# Editing a nanobody against an Hpt domain-containing protein

This site poses a mixed chemical problem. A small nonpolar patch on a helix lies between a charged arginine and an exposed stretch of backbone, so a binder has to cover greasy surface while giving polar groups their partners. The target is an Hpt domain-containing protein from Streptosporangiaceae, and the binder is a nanobody. All structures and binding effects here are model predictions, not experimental findings.

Target sequence: MKFRAEMGIAFEGDLALLEPHLDDLMEQLLAIEDADKAVEDPDITASLASGEAMISMFLDVADLPEAAQKLVAVVRSAIHAIGDGTPGWDELARAVHEQCMAVRPADQALVDA

Starting nanobody: QVQLAETGGGLVQPGGARTLSCAASESISGLIFIGWYRQAPGKPRELVAEIFNDQSEIYGDSLKGRFTISRDNAANTVNLQMNNLAPEDTALYYCNAFALDDYILLQYWGQGTQVTVSS

Here is the predicted structure of the unmutated complex.
Amino acid sequence: MKFRAEMGIAFEGDLALLEPHLDDLMEQLLAIEDADKAVEDPDITASLASGEAMISMFLDVADLPEAAQKLVAVVRSAIHAIGDGTPGWDELARAVHEQCMAVRPADQALVDA
Amino acid sequence: QVQLAETGGGLVQPGGARTLSCAASESISGLIFIGWYRQAPGKPRELVAEIFNDQSEIYGDSLKGRFTISRDNAANTVNLQMNNLAPEDTALYYCNAFALDDYILLQYWGQGTQVTVSS
């Protein structure tokens, strides 16, 4: 069953570093998609001035609770992988705030968009 | 509004054991999953363990099978049994939980409890 999932991320730190690091974040999400067949079409939309990003993906999993867990696991895994070795990440992401998290059946997402 | 309260932290000698407890202000049966994260100074926050409504469990890779998460419905708590503690286990341990309201994930964090393993 396919779900549309989204999570907002607000960065608390040096926002001048956000644009250079968006490619690093996307690379981590793409690596997860390659390794996990349940994860499809990760995407990032960012507002550089506000230091916010919306991460979205499709999740092919059994039910809504599983989609919710997968969303959280994927985003947290991507951020953890960056934070362990990317120069400048600690200055950009002194704190990271998870916001506006949602999962819904893919057909329902098209109706409400 | 769910509030989470961690207890059980403190000073522990290497090789020791400790149980952390997370008490919820509302029934834990209403949460889709609940678990523990930890953060050592200067390190990213990392997953320790999560437990789901179907009682399935996930553990972080760094734990080497030394930690066990469990649910106590009678006490309305989620517990983390930690064995064979080492200095690298020194961290602030946080309870983290999620509920669904329709399609929206509601997230809750506790304030954390400090575990310090003396070298």

Numbering is sequential along each chain, with no antibody scheme applied. Initially, the nanobody's CDR1 and CDR2 loops meet the target's helix around Gln69, while CDR3 reaches the target's Arg76 and pairs with the backbone of its Met101 and Val103. Each design is made from the incumbent, the best so far, and compared with it. Edited positions always belong to the nanobody.

## Design 1: Leu100Phe/Gln107Asp

With these CDR3 edits, the nanobody is predicted to bind much more weakly, and no reliable pose emerges. In the incumbent, Leu100 rests against the target's Leu64, while Gln107 hydrogen-bonds to the target's Arg76 and Glu98. Aspartate is shorter and cannot donate a hydrogen bond to glutamate, which may matter, though the bulkier phenylalanine could also be responsible.

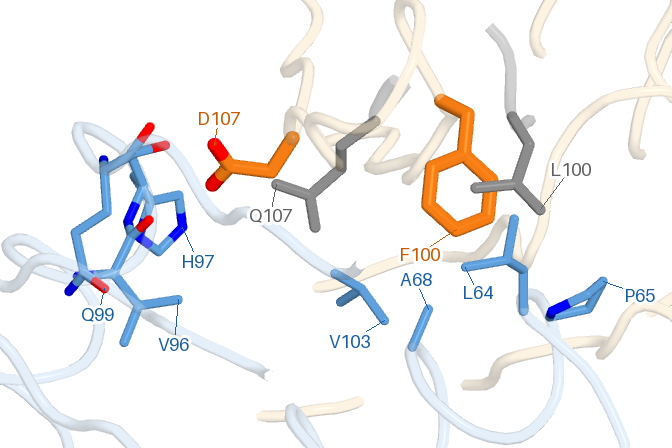
Leu100Phe/Gln107Asp near the target's Leu64, Pro65, Ala68 and Val103, with old side chains gray, new ones orange and target residues blue. Here and below, any dashes link polar atoms that lie close in one sampled model; the description keeps to bonds found in a majority of the models.

## Design 2: Phe33Gln/Tyr103Leu

The calculation strongly disfavors this pair and cannot place it with confidence. Phe33, in CDR1, covers the target's Ala68, Gln69 and Val72. Tyr103, in CDR3, lies against the target's Leu64, Arg104, Pro105 and Gln108. Both aromatic rings go at once, so their contributions cannot be separated.

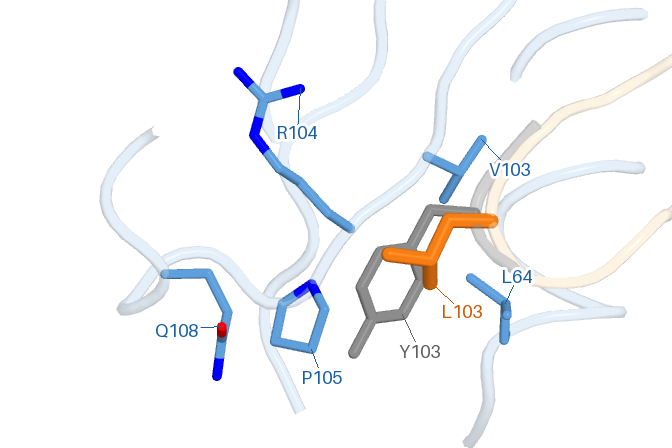
Tyr103Leu beside the target's Leu64, Val103, Arg104 and Pro105.

## Design 3: Phe52Val/Leu105Arg

Predicted binding is far weaker, and the pose is uncertain. Phe52, in CDR2, leans on the target's Gln69, which valine may be too short to reach. Leu105, in CDR3, sits among the target's Ala68, Met101, Ala102 and Val103, nonpolar surroundings that probably suit a charged arginine poorly.

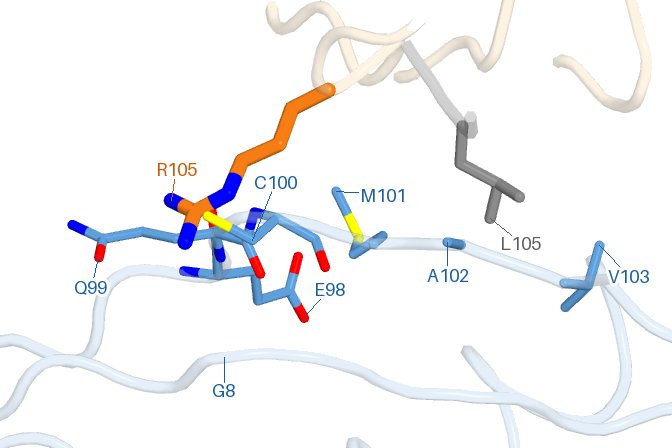
Leu105Arg, overlaid on the incumbent's pose, with the target's Met101, Ala102 and Val103.

## Design 4: Phe98Trp/Tyr103Gln

This combination is heavily disfavored by the calculation, with no dependable binding geometry. Phe98, in CDR3, fits against the target's Val72, Arg76 and Met101, where tryptophan may be too large. Glutamine at 103 also gives up the flat ring that meets the target's Leu64 and Pro105.

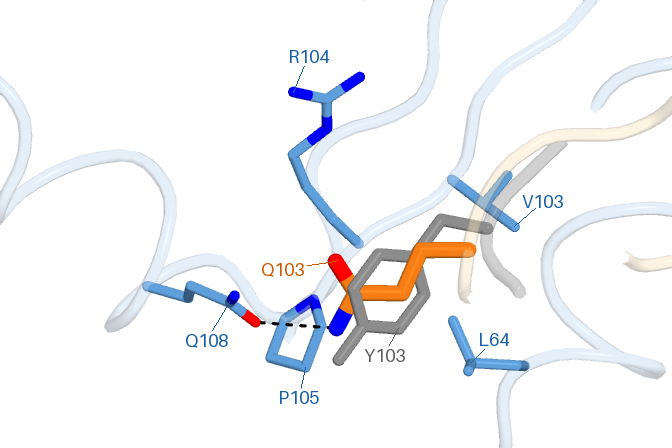
Tyr103Gln with the target's Leu64, Arg104, Pro105 and Gln108.

## Design 5: Phe33Lys/Asp102Arg

The nanobody is predicted to bind far more weakly, and its placement is unresolved. Lysine replaces a ring lying over the target's Ala68 and Val72, while Asp102, in CDR3, only grazes the target's Leu64. Adding positive charge to a binder facing the target's Arg76 and Arg104 is a possible cause.

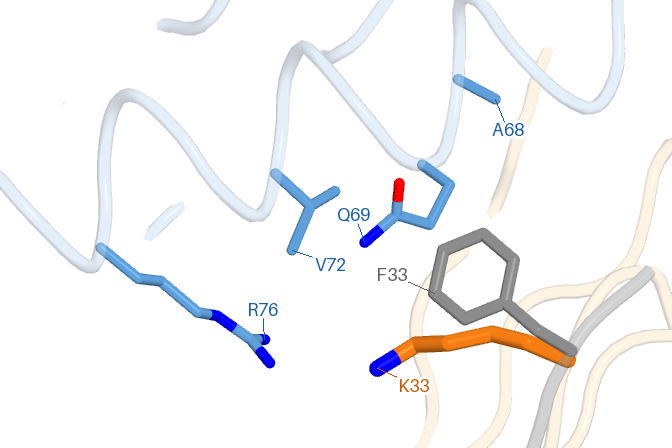
Phe33Lys, overlaid on the incumbent's pose, near the target's Ala68, Gln69, Val72 and Arg76.

## Design 6: Phe33Ser/Phe98Leu/Ala99Lys

This design is predicted to bind more tightly and becomes the incumbent, carrying all three edits forward. Ser33 gives up the ring's helix contacts and just brushes the target's Arg76. Leu98 keeps contact with the target's Val72 but leaves its Met101. Position 99 has no lasting target contact before or after.

The pose shifts. The nanobody's Ile32 gains the target's Ala68 and Gln69, and its Glu50 comes against the target's Arg76, while its Tyr103 and Leu105 shed some contacts. Removing two bulky rings may let the nanobody settle differently on the helix, but no single edit can be credited.

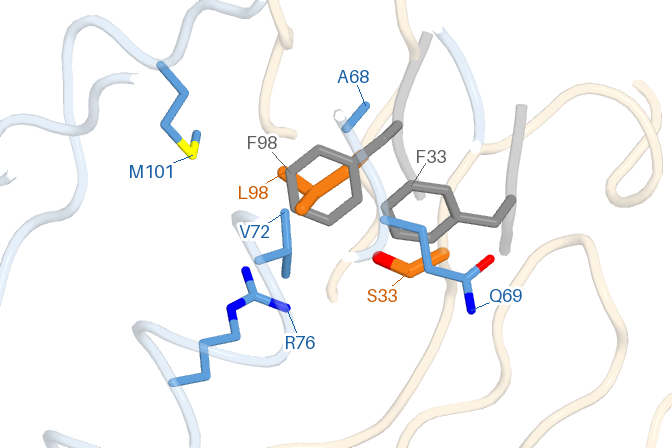
Phe98Leu and Phe33Ser with the target's Ala68, Gln69, Val72, Arg76 and Met101.

## Design 7: Gln55Gly/Asp102Gly

Predicted binding is essentially unchanged, so the incumbent stays. Position 55, in CDR2, makes no persistent target contact with either residue, and position 102 only skims the target's Leu64 in both versions. These side chains appear to contribute little.

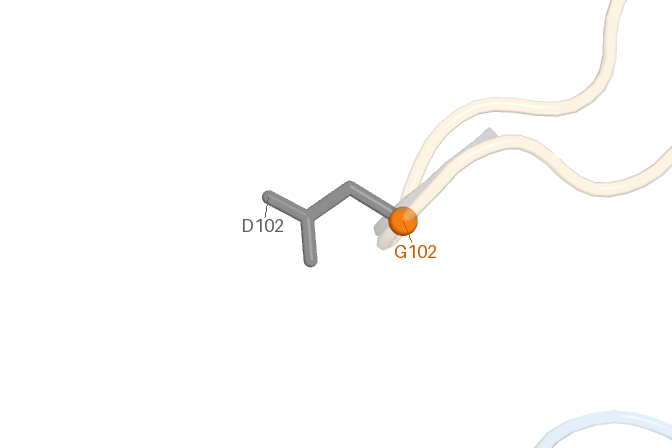
Asp102Gly, with no target residue near enough to be drawn.

## Design 8: Phe52Leu/Leu105Phe

The calculation disfavors these edits by a wide margin. Phe52 now covers the target's Gln69, Val72 and Ala73, whereas leucine makes only glancing contact. Phe105 keeps the backbone hydrogen bond to the target's Met101 and touches more of the target, including Leu71 and Val72. Meanwhile, the nanobody's Leu100 loses the target's Pro65, and its Gln107 loses the target's Met101. More contact at one position need not improve the whole interface.

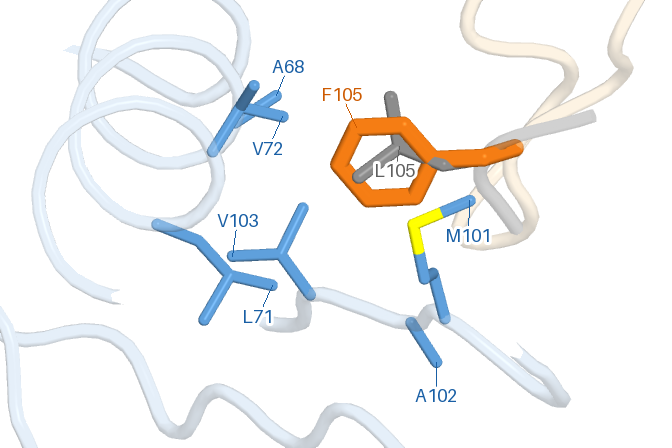
Leu105Phe among the target's Ala68, Leu71, Val72, Met101 and Val103.

## Design 9: Ser33Gly/Leu100Pro/Leu105Phe

Much weaker binding is predicted, without a trustworthy pose. Glycine removes only a marginal contact with the target's Arg76. Proline, however, restricts the CDR3 backbone and replaces a leucine spanning the target's Leu64, Pro65 and Ala68. Phe105 may also crowd the space by the target's Met101, although it is not tested alone.

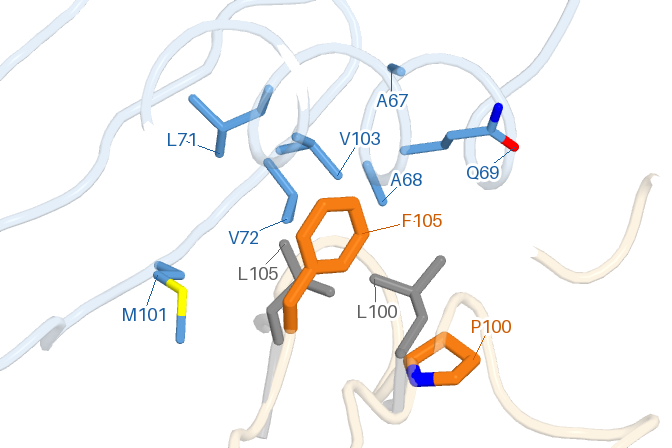
Leu105Phe and Leu100Pro, overlaid on the incumbent's pose, near the target's Ala68, Leu71, Val72 and Met101.

## Design 10: Asp54Glu/Ile58Phe/Leu100Thr

These edits are strongly disfavored by the calculation, and the complex is poorly defined. In CDR2, Asp54 hydrogen-bonds to the target's Gln69, and Ile58 lightly touches its Ala73 and Ser77. Lengthening the acid could misalign that bond, the ring could crowd the helix, and Thr100 offers less nonpolar surface to the target's Leu64.

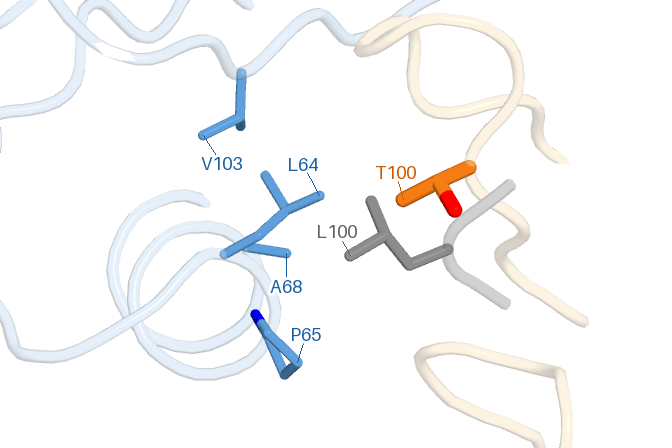
Leu100Thr beside the target's Leu64, Pro65, Ala68 and Val103.

## Design 11: Phe52Tyr/Leu105Ala

Here binding is predicted to be far weaker, and the model finds no convincing arrangement. Tyrosine adds a hydroxyl to the ring lying on the target's Gln69, Val72 and Ala73. Alanine removes most of the side chain between the target's Ala68 and Met101, plausibly leaving a gap.

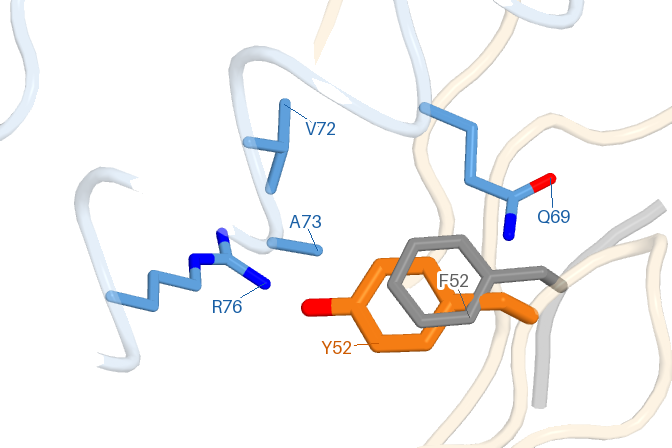
Phe52Tyr with the target's Gln69, Val72, Ala73 and Arg76.

## Design 12: Ile32Ala/Glu50Lys/Leu105Ile

The calculation strongly disfavors this trio and leaves its pose in doubt. Glu50, in CDR2, forms a salt bridge with the target's Arg76, so lysine would turn attraction into repulsion. Alanine shortens the CDR1 side chain covering the target's Pro65, Ala68 and Gln69. Isoleucine keeps the size of Leu105 and moves its branch point.

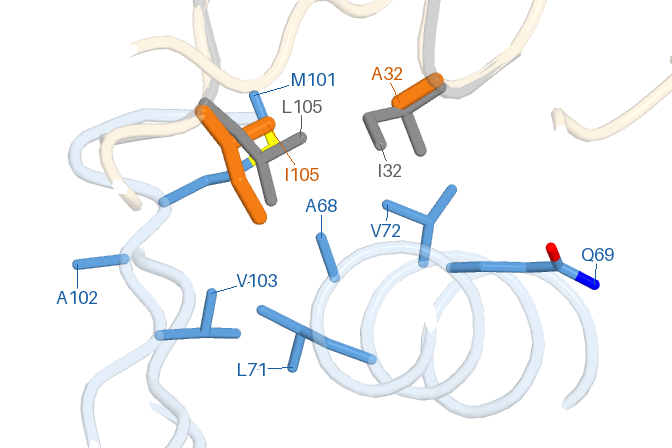
Leu105Ile and Ile32Ala, overlaid on the incumbent's pose, with the target's Ala68, Gln69, Val72 and Met101.

## Design 13: Glu50Leu/Asp102Asn/Tyr103Trp

This variant is predicted to bind much more weakly, in a different pose. Leu50 cannot form the salt bridge to the target's Arg76 and ends up by its Leu64, while Asn102 grazes the target's Glu98. Trp103 loses the backbone pairing with the target's Val103 and instead meets its Met7, Val75, Arg76 and Ile79. The new contacts apparently do not compensate for those lost.

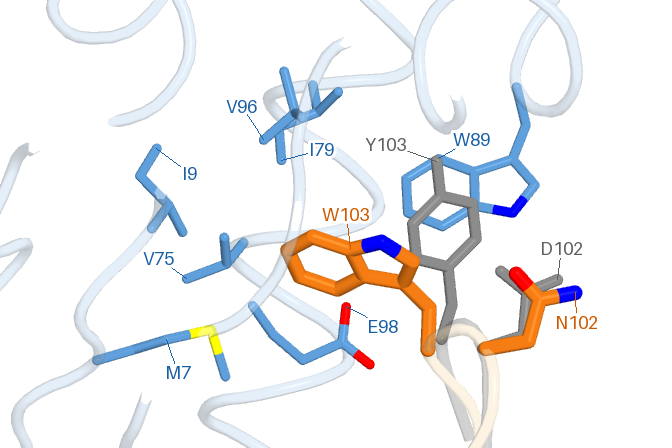
Tyr103Trp and Asp102Asn, with the old binder overlaid on the new pose, near the target's Met7, Val75, Ile79 and Glu98.

## Design 14: Phe52Tyr/Leu100Lys/Leu105Lys

Predicted binding weakens sharply, and the nanobody docks elsewhere. Tyr52 and Lys100 lose their predecessors' helix contacts. Lys105 forms a salt bridge with the target's Asp43 and pairs with the backbone of its Ile44 and Ala46. The original nonpolar patch probably offers lysine too little to keep it there.

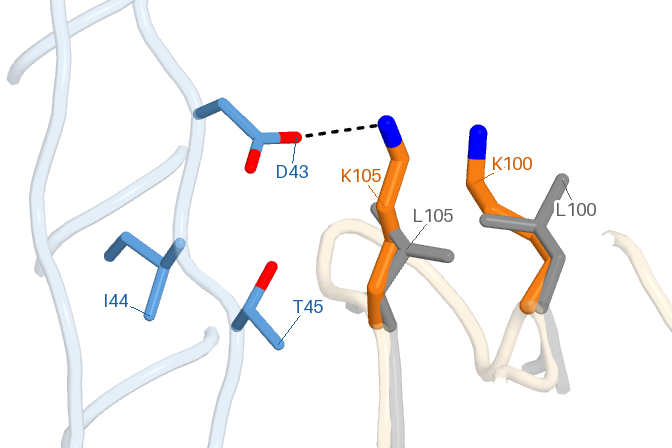
Leu105Lys and Leu100Lys, with the old binder overlaid on the new pose, by the target's Asp43, Ile44 and Thr45.

## Design 15: Leu100Val/Tyr103Ala/Leu105Lys

The calculation puts this design at a large disadvantage, in an altered pose. Val100 has no stable target contact, Ala103 merely brushes the target's Met26, and Lys105 again pairs with the target's Asp43. The shared lysine may drive this relocation, though both designs also change other CDR3 contacts.

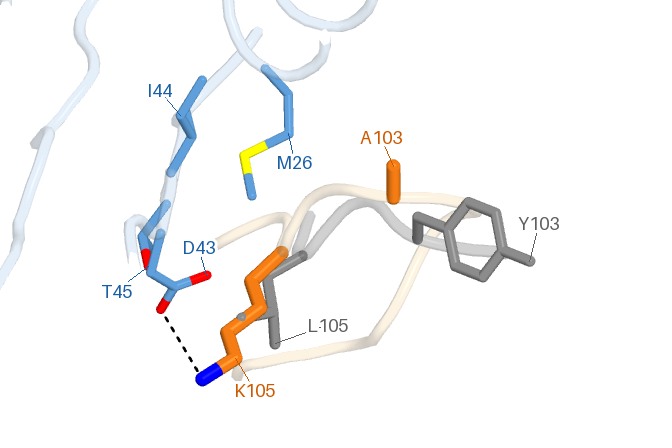
Tyr103Ala and Leu105Lys, with the old binder overlaid on the new pose, near the target's Met26, Asp43, Ile44 and Thr45.

## Design 16: Ile32Val/Leu105Ile

Tighter binding is predicted, and both edits are kept. Val32 retains the target's Ala68 and Gln69 but releases its Pro65. Ile105 preserves leucine's contacts with the target's Ala68 and Met101, including the backbone hydrogen bond. The contacts do not explain the gain. Because isoleucine is tolerated here, the loss in Design 12 more likely involves Ile32Ala or Glu50Lys.

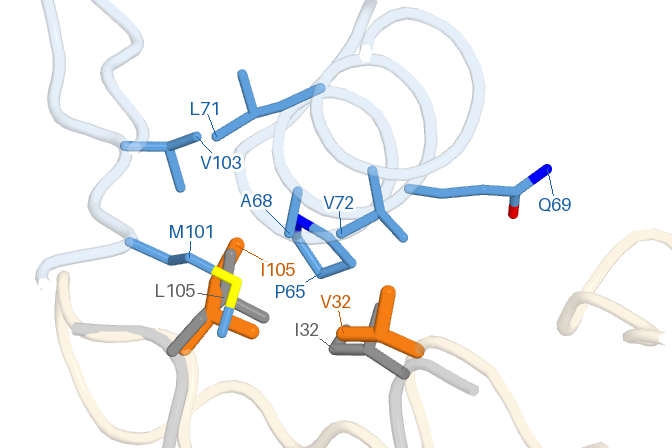
Leu105Ile and Ile32Val with the target's Pro65, Ala68, Gln69, Val72 and Met101.

## What this target wants from a binder

The best overall is Design 16, carrying Ile32Val/Phe33Ser/Phe98Leu/Ala99Lys/Leu105Ile. It is predicted to bind far more tightly than the starting nanobody, with a confidently modelled interface.

Final nanobody: QVQLAETGGGLVQPGGARTLSCAASESISGLVSIGWYRQAPGKPRELVAEIFNDQSEIYGDSLKGRFTISRDNAANTVNLQMNNLAPEDTALYYCNALKLDDYIILQYWGQGTQVTVSS

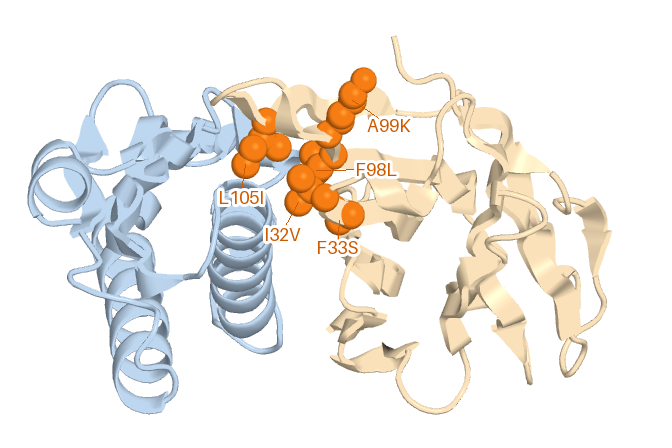
The final complex, with the target pale blue, the nanobody pale orange and side chains differing from the start shown as orange spheres.

The predictions favor moderately sized aliphatic side chains over the target's Leu64, Ala68, Val72 and Met101, supplied by the nanobody's Val32, Leu98, Leu100 and Ile105, together with a small serine at 33. They retain rings at two nanobody positions: Phe52 against the target's helix, and Tyr103 against its Leu64, Arg104 and Pro105. Nanobody residues 103 and 105 also pair with the target's backbone.

Polar partners complete the favored interface. The target's Arg76 takes a salt bridge from the nanobody's Glu50 and hydrogen bonds from its Tyr37, Asn96 and Gln107, while the target's Gln69 bonds to the nanobody's Asp54.

Since every design combines edits, the lessons for individual positions remain inferences. The predictions argue against removing the acid at nanobody position 50, replacing the rings at 52 and 103, or changing the size or charge of the side chains at 100 and 105.